Target, a cytochrome c from Actinomycetota (possibly one domain of the full protein): MACGADPDTGAHPGQRLAKDYGCAACHSSNGDVGLGPTWKGLYGSQIPLQDGTTVTVDRDFLVRSIKDPAADVAVDNKLPMPVNNVPDADVQTIVDYIITLK
Starting binder, a 69-residue minibinder: SLSNLSDDDYQVYIQQRNVFKQSFKENGLTTEKQIRDFFKTNPDIKELFERFLRRFGIKNIREFLLLLQ

Structure prediction before any mutation:
Amino acid sequence: MACGADPDTGAHPGQRLAKDYGCAACHSSNGDVGLGPTWKGLYGSQIPLQDGTTVTVDRDFLVRSIKDPAADVAVDNKLPMPVNNVPDADVQTIVDYIITLK
Amino acid sequence: SLSNLSDDDYQVYIQQRNVFKQSFKENGLTTEKQIRDFFKTNPDIKELFERFLRRFGIKNIREFLLLLQ
Repeated sequence: MACGADPDTGAHPGQRLAKDYGCAACHSSNGDVGLGPTWKGLYGSQIPLQDGTTVTVDRDFLVRSIKDPAADVAVDNKLPMPVNNVPDADVQTIVDYIITLK
Repeated sequence: SLSNLSDDDYQVYIQQRNVFKQSFKENGLTTEKQIRDFFKTNPDIKELFERFLRRFGIKNIREFLLLLQ
């Protein structure tokens, strides 16, 4: 077994960051229902917001959701997403990971 | 029991506990009665909370409130 090499089954760096910052406690990557929406299939989907508009989940939406959880509130949001201290670079890496989850 | 969780499972517990703590705070809920009354009109939140309690072996609302102290 190779040590120190990144095996072909190695985790995306955003997955590790999501675990370390606590995102994975509420957001699944596999479609399972949690306290927050699954990340599977989230990128590119349509979400109705409480202000009566519908948005397509794009990169800017995901970044904003992490950096300012209260900014865009979906109709289906029943529980608050706590504020976090994720540095800007790590936010981008987590969002890169979310985008891969079909 | 909470005392036997792995570090990863304890992190999950803390993060999920904080979600409900914040929800109860935002809705002005500080007593067991207030939370039960809130659940009567918010059954979807009740179901999520009861799933959380079962996952971590917390017996009821009162035990949860004691854990927050």

Cytochromes c are small electron-carrying proteins that hold a haem group. The structures here were modelled, and every change in binding was likewise computed, from how a structure prediction model scored the interface; nothing was measured.

The modelled site on the target had two parts. One was a helical stretch, K19, D20, Y21, A25 and C26, with G22 in a loop between. The other was made of loops: V33, G34 and L35, then K78, L79, P80, M81 and P82. It was mostly greasy, with lysines K19 and K78 toward its edges.

The binder met it with helices 1 and 3. On helix 1, D8 formed a salt bridge with target K19, V12 and Q15 lay against A25, and V19 and F20 covered L35 and L79. Further along, Q22, S23 and E26 touched P80. On helix 3, D44 paired with K78, while I45 and L48 reached L79. Each mutant below was built on the running best, which at first was the starting binder.

## Mutant 1: Q22→D + I45→Q

Both replacements were made together. On helix 1, Q22 had rested against the target's P80; on helix 3, I45 had covered K78 and L79. When Q22→D + I45→Q was introduced into the running best, predicted binding to the target declined, so the starting binder stayed in place. D22 kept only a marginal contact, with P82, and nearby E26 lost P80. Q45 still covered K78 and L79 and added an H-bond to the backbone of K78. A short, charged side chain probably suits a proline surface poorly, but the pair was never separated, so neither replacement can be blamed alone.

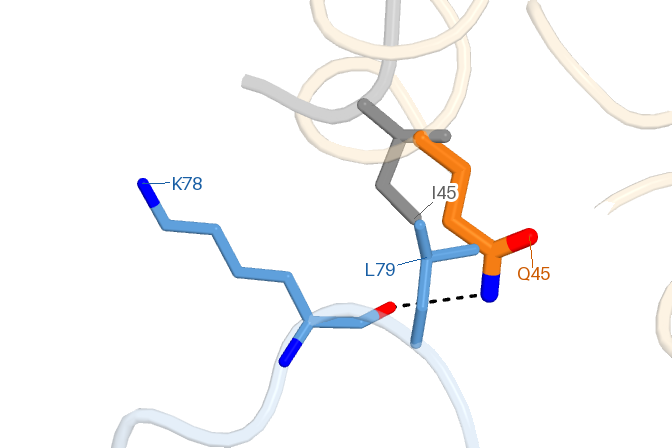
I45→Q beside target residues K78 and L79, with the old side chain in gray, the new one in orange and the target in blue. The close-ups each come from a single predicted structure, whose polar contacts are dashed; a bond that most other predictions lack is treated as absent in the text.

## Mutant 2: Q11→F + D44→E

Q11, on helix 1, had no steady contact with the target. D44, on helix 3, sat against K78 and formed a salt bridge with it. With Q11→F + D44→E introduced into the running best, binding to the target was improved, according to the prediction, and both replacements were carried forward. F11 now covered D20, Y21 and G22, while E44 kept both the contact and the salt bridge with K78. The new aromatic surface at position 11 is the likelier source of the gain, since the contacts at 44 did not change, but the two were not tested apart.

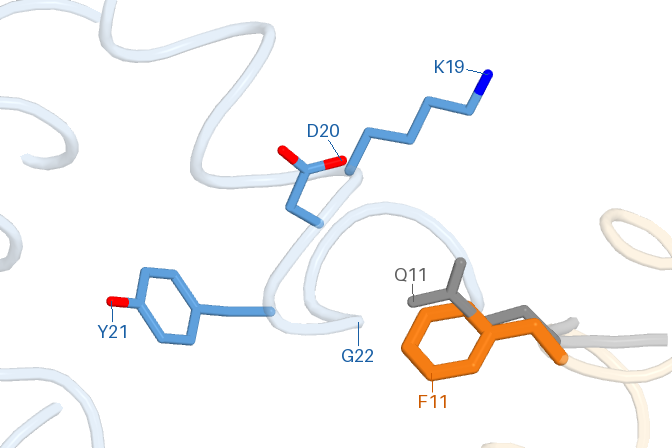
Q11→F beside target residues K19, D20, Y21 and G22.

## Mutant 3: Q22→M

Position 22 came up again, this time alone. Q22 still lay against P80. In the event of Q22→M, the model expected affinity for the target to increase, and M22 joined the running best. The new side chain touched both P80 and P82, although L48 on helix 3 lost its contact with L79. Methionine is long and greasy, which probably suits a pair of prolines better than glutamine's polar end.

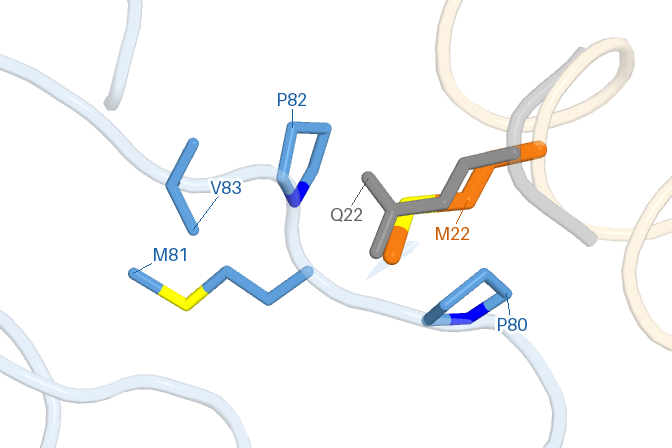
Q22→M beside target residues P80, M81, P82 and V83.

## Mutant 4: S23→T

S23 was the next residue along helix 1, and its small side chain touched P80. Per the model, S23→T probably impaired recognition of the target, and serine was kept. The contacts alone would have suggested otherwise: T23 reached L79 as well as P80, and L48 regained L79. Threonine is bulkier than serine, so crowding is a possible reason, though the contact list does not show it.

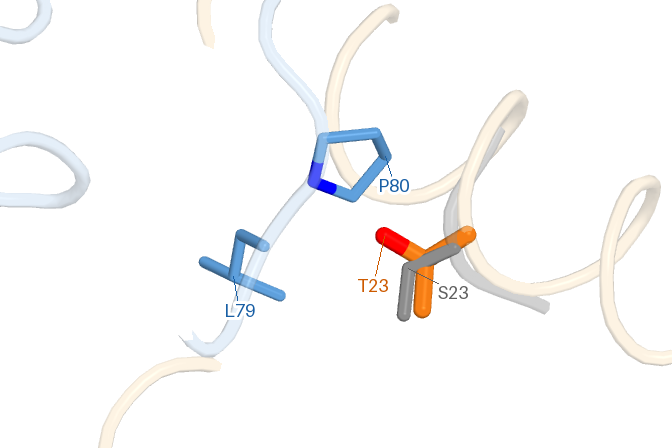
S23→T beside target residues L79 and P80.

## Mutant 5: E26→Q

E26, a turn further along helix 1, also lay against P80. This replacement removed its negative charge while nearly keeping its size. Once E26→Q was in the sequence, predicted affinity was unchanged, and the running best kept E26. Q26 made the same contact with P80. Proline carries no charge, so the loss of one here probably mattered little.

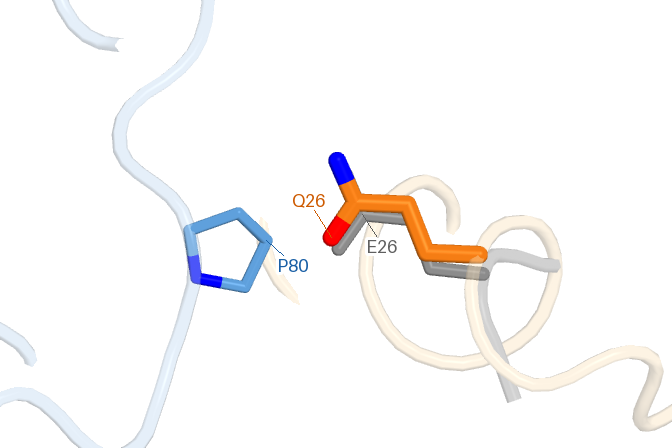
E26→Q beside target residue P80.

## Mutant 6: V19→L

V19 sat in the middle of the helix 1 face, against L35, L79 and P82 of the target. Leucine is equally greasy but larger. When V19→L was introduced into the running best, predicted binding to the target declined sharply, and V19 stayed. L19 touched the same three residues. Elsewhere, E44 gained a contact with K78 and L48 one with L79, while F11 lost Y21. The list therefore does not account for so large a drop; a tight fit around position 19 is one possible inference.

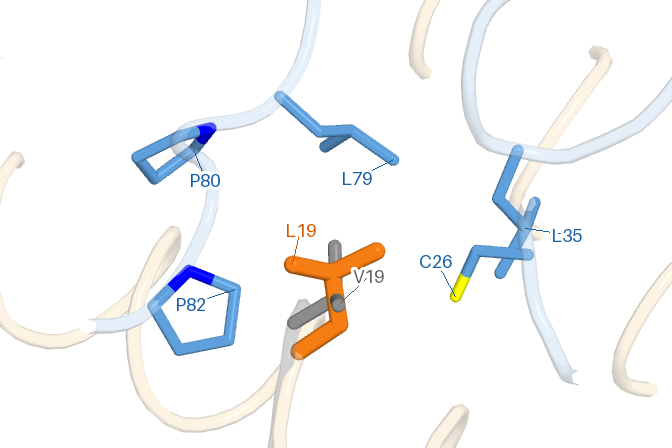
V19→L beside target residues C26, L35, L79, P80 and P82.

## Mutant 7: K25→E

K25, on helix 1, had no steady contact with the target, and this replacement reversed its charge. With K25→E introduced into the running best, binding to the target was left essentially unchanged in the prediction, and K25 was retained. E25 made no steady contact either. The salt bridge between E44 and target K78 disappeared from the model, yet the outcome did not move. A side chain away from the target would be expected to have little say.

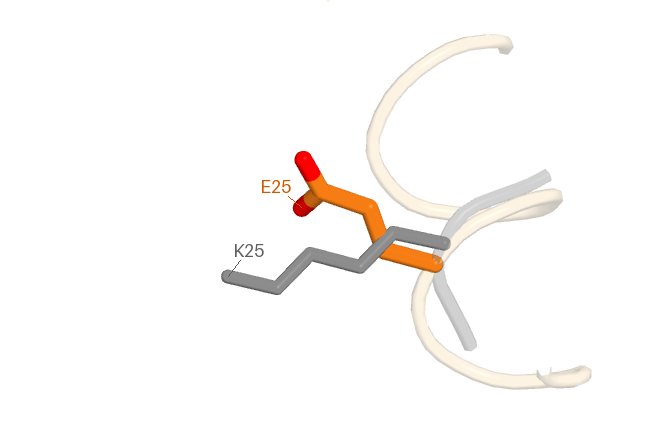
K25→E, with no target residue close enough to be drawn.

## Mutant 8: D8→V + I45→L

Two distant positions changed together. D8, near the start of helix 1, had a salt bridge with target K19; I45, on helix 3, covered K78 and L79. In the event of D8→V + I45→L, affinity for the target was predicted to decrease, so neither was carried forward. V8 was left with only a slight brush against K19, and L45 kept L79 but lost K78. Valine cannot replace an acid's charge pairing with lysine, which probably contributed, but the share belonging to each replacement is unknown.

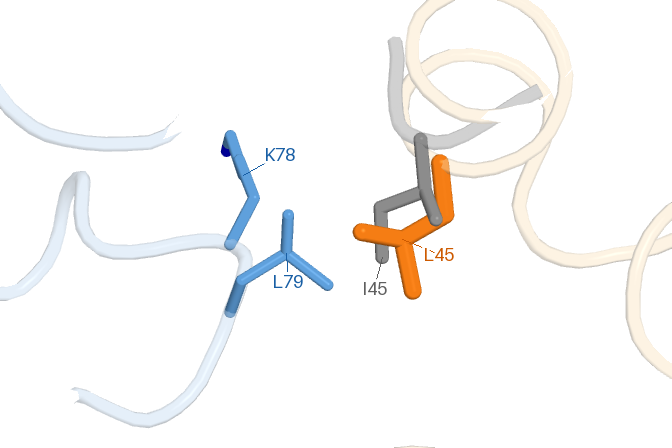
I45→L beside target residues K78 and L79.

## Mutant 9: Q15→I

Q15, on helix 1, lay against G22 and A25 of the target. Isoleucine put a branched, greasy side chain there in place of a polar one. Per the model, Q15→I probably enhanced recognition of the target, and I15 entered the running best. I15 touched the same two residues, and the salt bridge between E44 and K78 was again absent. The gain probably came from the kind of contact rather than the number: a greasy side chain against small, nonpolar A25 has no polar group to bury.

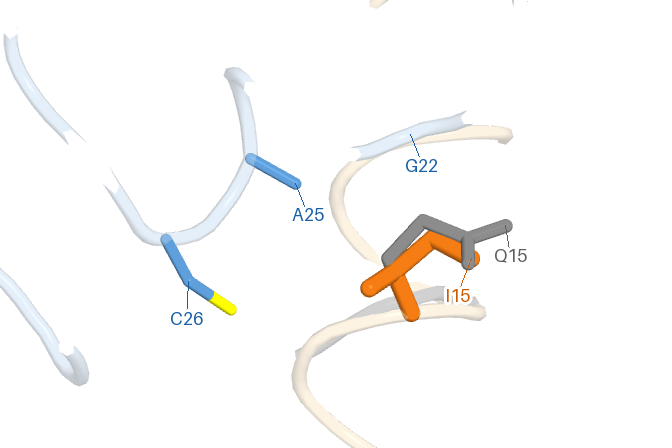
Q15→I beside target residues G22, A25 and C26.

## Mutant 10: V19→S

Position 19 returned, now with a small, polar side chain in place of the valine that met L35, L79 and P82. Once V19→S was in the sequence, predicted affinity was far lower, and valine stayed. S19 lost all three of those contacts and made an H-bond to the backbone of P80 instead. The E44 salt bridge with K78 came back, evidently without making up the difference. Losing greasy surface at the centre of the site is the probable reason.

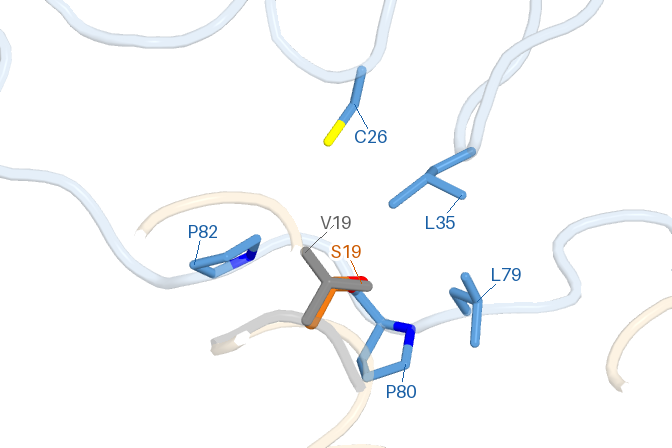
V19→S beside target residues C26, L35, L79, P80 and P82.

## Mutant 11: I15→Y

I15, now part of the running best, touched G22 and A25. Tyrosine brought a much larger aromatic ring with a hydroxyl group. When I15→Y was introduced into the running best, predicted binding to the target fell by a wide margin, and I15 was kept. Y15 touched Y21 as well as G22 and A25, and added an H-bond to the backbone of Y21, while F11 lost its own contact with Y21. More contacts did not mean a better prediction; the ring was probably too bulky for this spot.

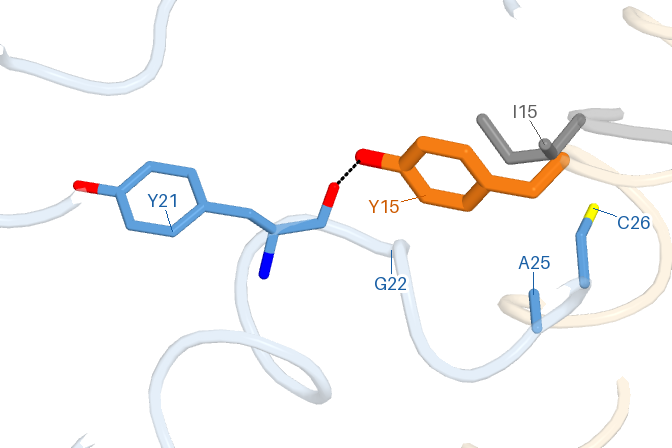
I15→Y beside target residues Y21, G22, A25 and C26.

## Mutant 12: V19→Y

The same aromatic side chain was then placed at position 19, where V19 met L35, L79 and P82. With V19→Y introduced into the running best, binding to the target was badly weakened in the prediction, and V19 remained. Y19 kept L35 and L79 but lost P82. Its neighbours shifted too: F11 lost Y21, F20 lost L79 and M22 lost P80, while S23 gained L79. The large ring probably disturbed the surrounding contacts.

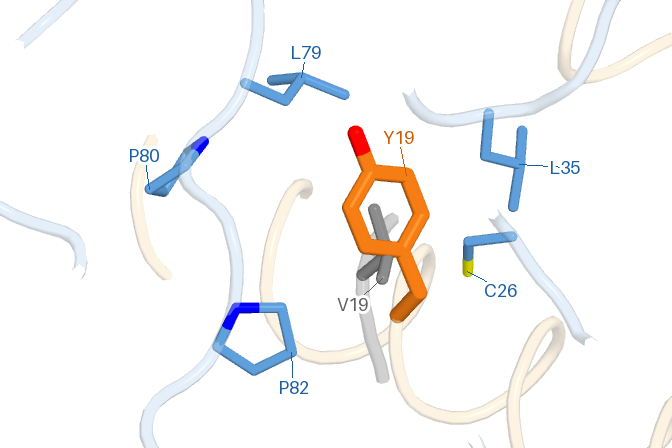
V19→Y beside target residues C26, L35, L79, P80 and P82.

## Mutant 13: V19→I

Isoleucine was the mildest change tried at position 19, one carbon larger than valine and still branched. V19 met L35, L79 and P82 as before. In the event of V19→I, affinity for the target would probably decrease, the model indicated, though not as steeply as with the other replacements there. V19 stayed. I19 touched the same three target residues, so the contacts do not explain the loss; the added size is the plainest suspect.

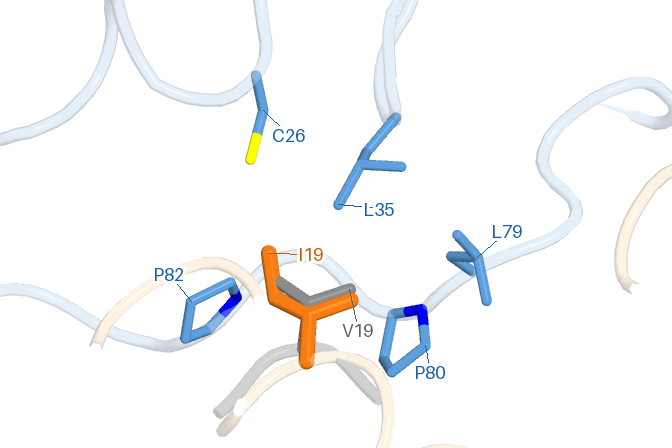
V19→I beside target residues C26, L35, L79, P80 and P82.

## Mutant 14: F20→L

F20, beside V19 on helix 1, covered L35 and L79 with its aromatic ring. Per the model, F20→L probably left recognition of the target intact, and the running best kept F20. L20 had only a loose hold on L35 and L79, and V19 lost L79. S23 exchanged P80 for L79 and an H-bond to the backbone of K78, and F38 gained contact with K78. These new contacts may have offset the weaker ones.

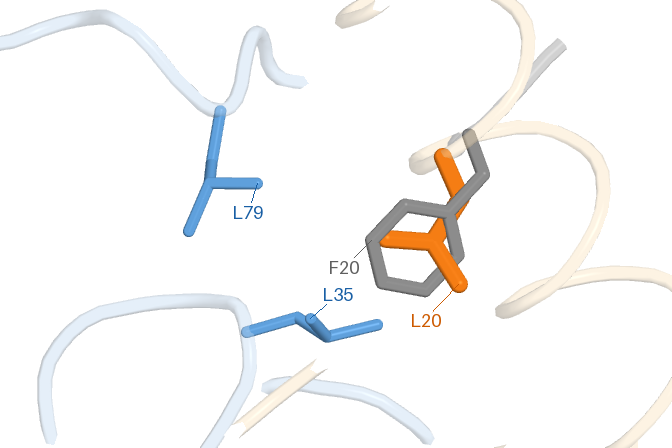
F20→L beside target residues L35 and L79.

## Mutant 15: E26→L

E26 still rested against P80, and here a greasy side chain took its place. Once E26→L was in the sequence, affinity was predicted to be unchanged, and E26 was kept. L26 touched P80 just as glutamate and glutamine had. The position probably contributes little that depends on side-chain type.

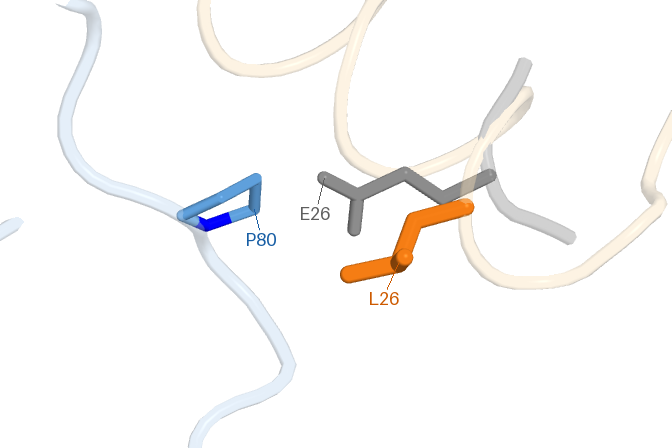
E26→L beside target residue P80.

## Mutant 16: V12→I

V12, on helix 1, lay against A25. Isoleucine kept the branched, greasy character and added one carbon. When V12→I was introduced into the running best, predicted binding to the target held steady, and V12 stayed. I12 made the same contact with A25, so this spot probably has room for the small increase in size.

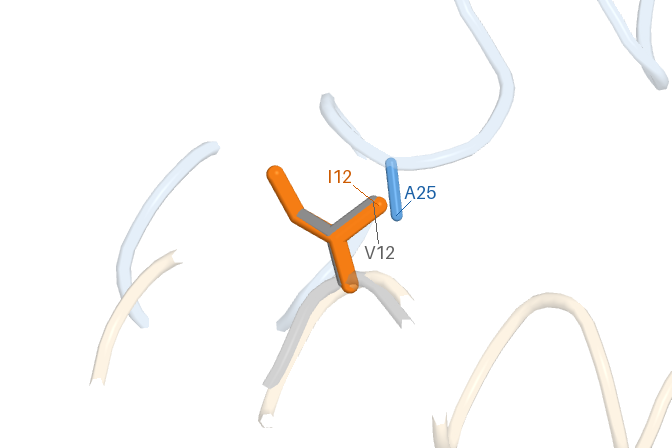
V12→I beside target residue A25.

## The final binder

The overall best was the mutant that introduced Q15→I, which also carried Q11→F, D44→E and Q22→M. Its predicted binding was far better than the starting binder's, and its modelled interface was confident.

Final binder: SLSNLSDDDYFVYIIQRNVFKMSFKENGLTTEKQIRDFFKTNPEIKELFERFLRRFGIKNIREFLLLLQ

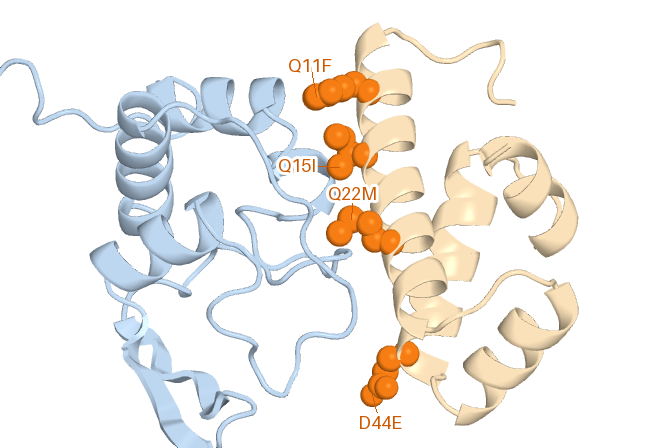
The whole final complex, with the target in pale blue, the binder in pale orange and the side chains that differ from the start as orange spheres.

## What this target wants from a binder

The predictions favored a greasy helix 1 face, with side-chain size matched to each position. Position 19, against L35, L79 and P82, was the most demanding: valine outdid serine, leucine, isoleucine and tyrosine, so both lost greasy surface and added bulk are best avoided there. Position 15, against G22 and A25, favored isoleucine over glutamine and strongly disfavored tyrosine. Next to it, position 12 accepted valine or isoleucine against A25.

At the prolines, methionine at 22 was favored over glutamine; aspartate there was tried only in a losing pair. Serine at 23 was preferred to threonine. Position 26 took glutamate, glutamine or leucine equally well, and position 20 took phenylalanine or leucine, so these are the freer places to vary.

Phenylalanine at 11, over D20, Y21 and G22, arrived in a winning pair and is probably worth keeping. An acid at 8, opposite K19, and isoleucine at 45, against K78 and L79, are sensible defaults, though their replacements were tested only in pairs. The salt bridge from 44 to K78 came and went without tracking the outcome, so it seems a poor guide. Nor was a longer contact list a reliable one: at positions 15, 19 and 23, fit appeared to matter more.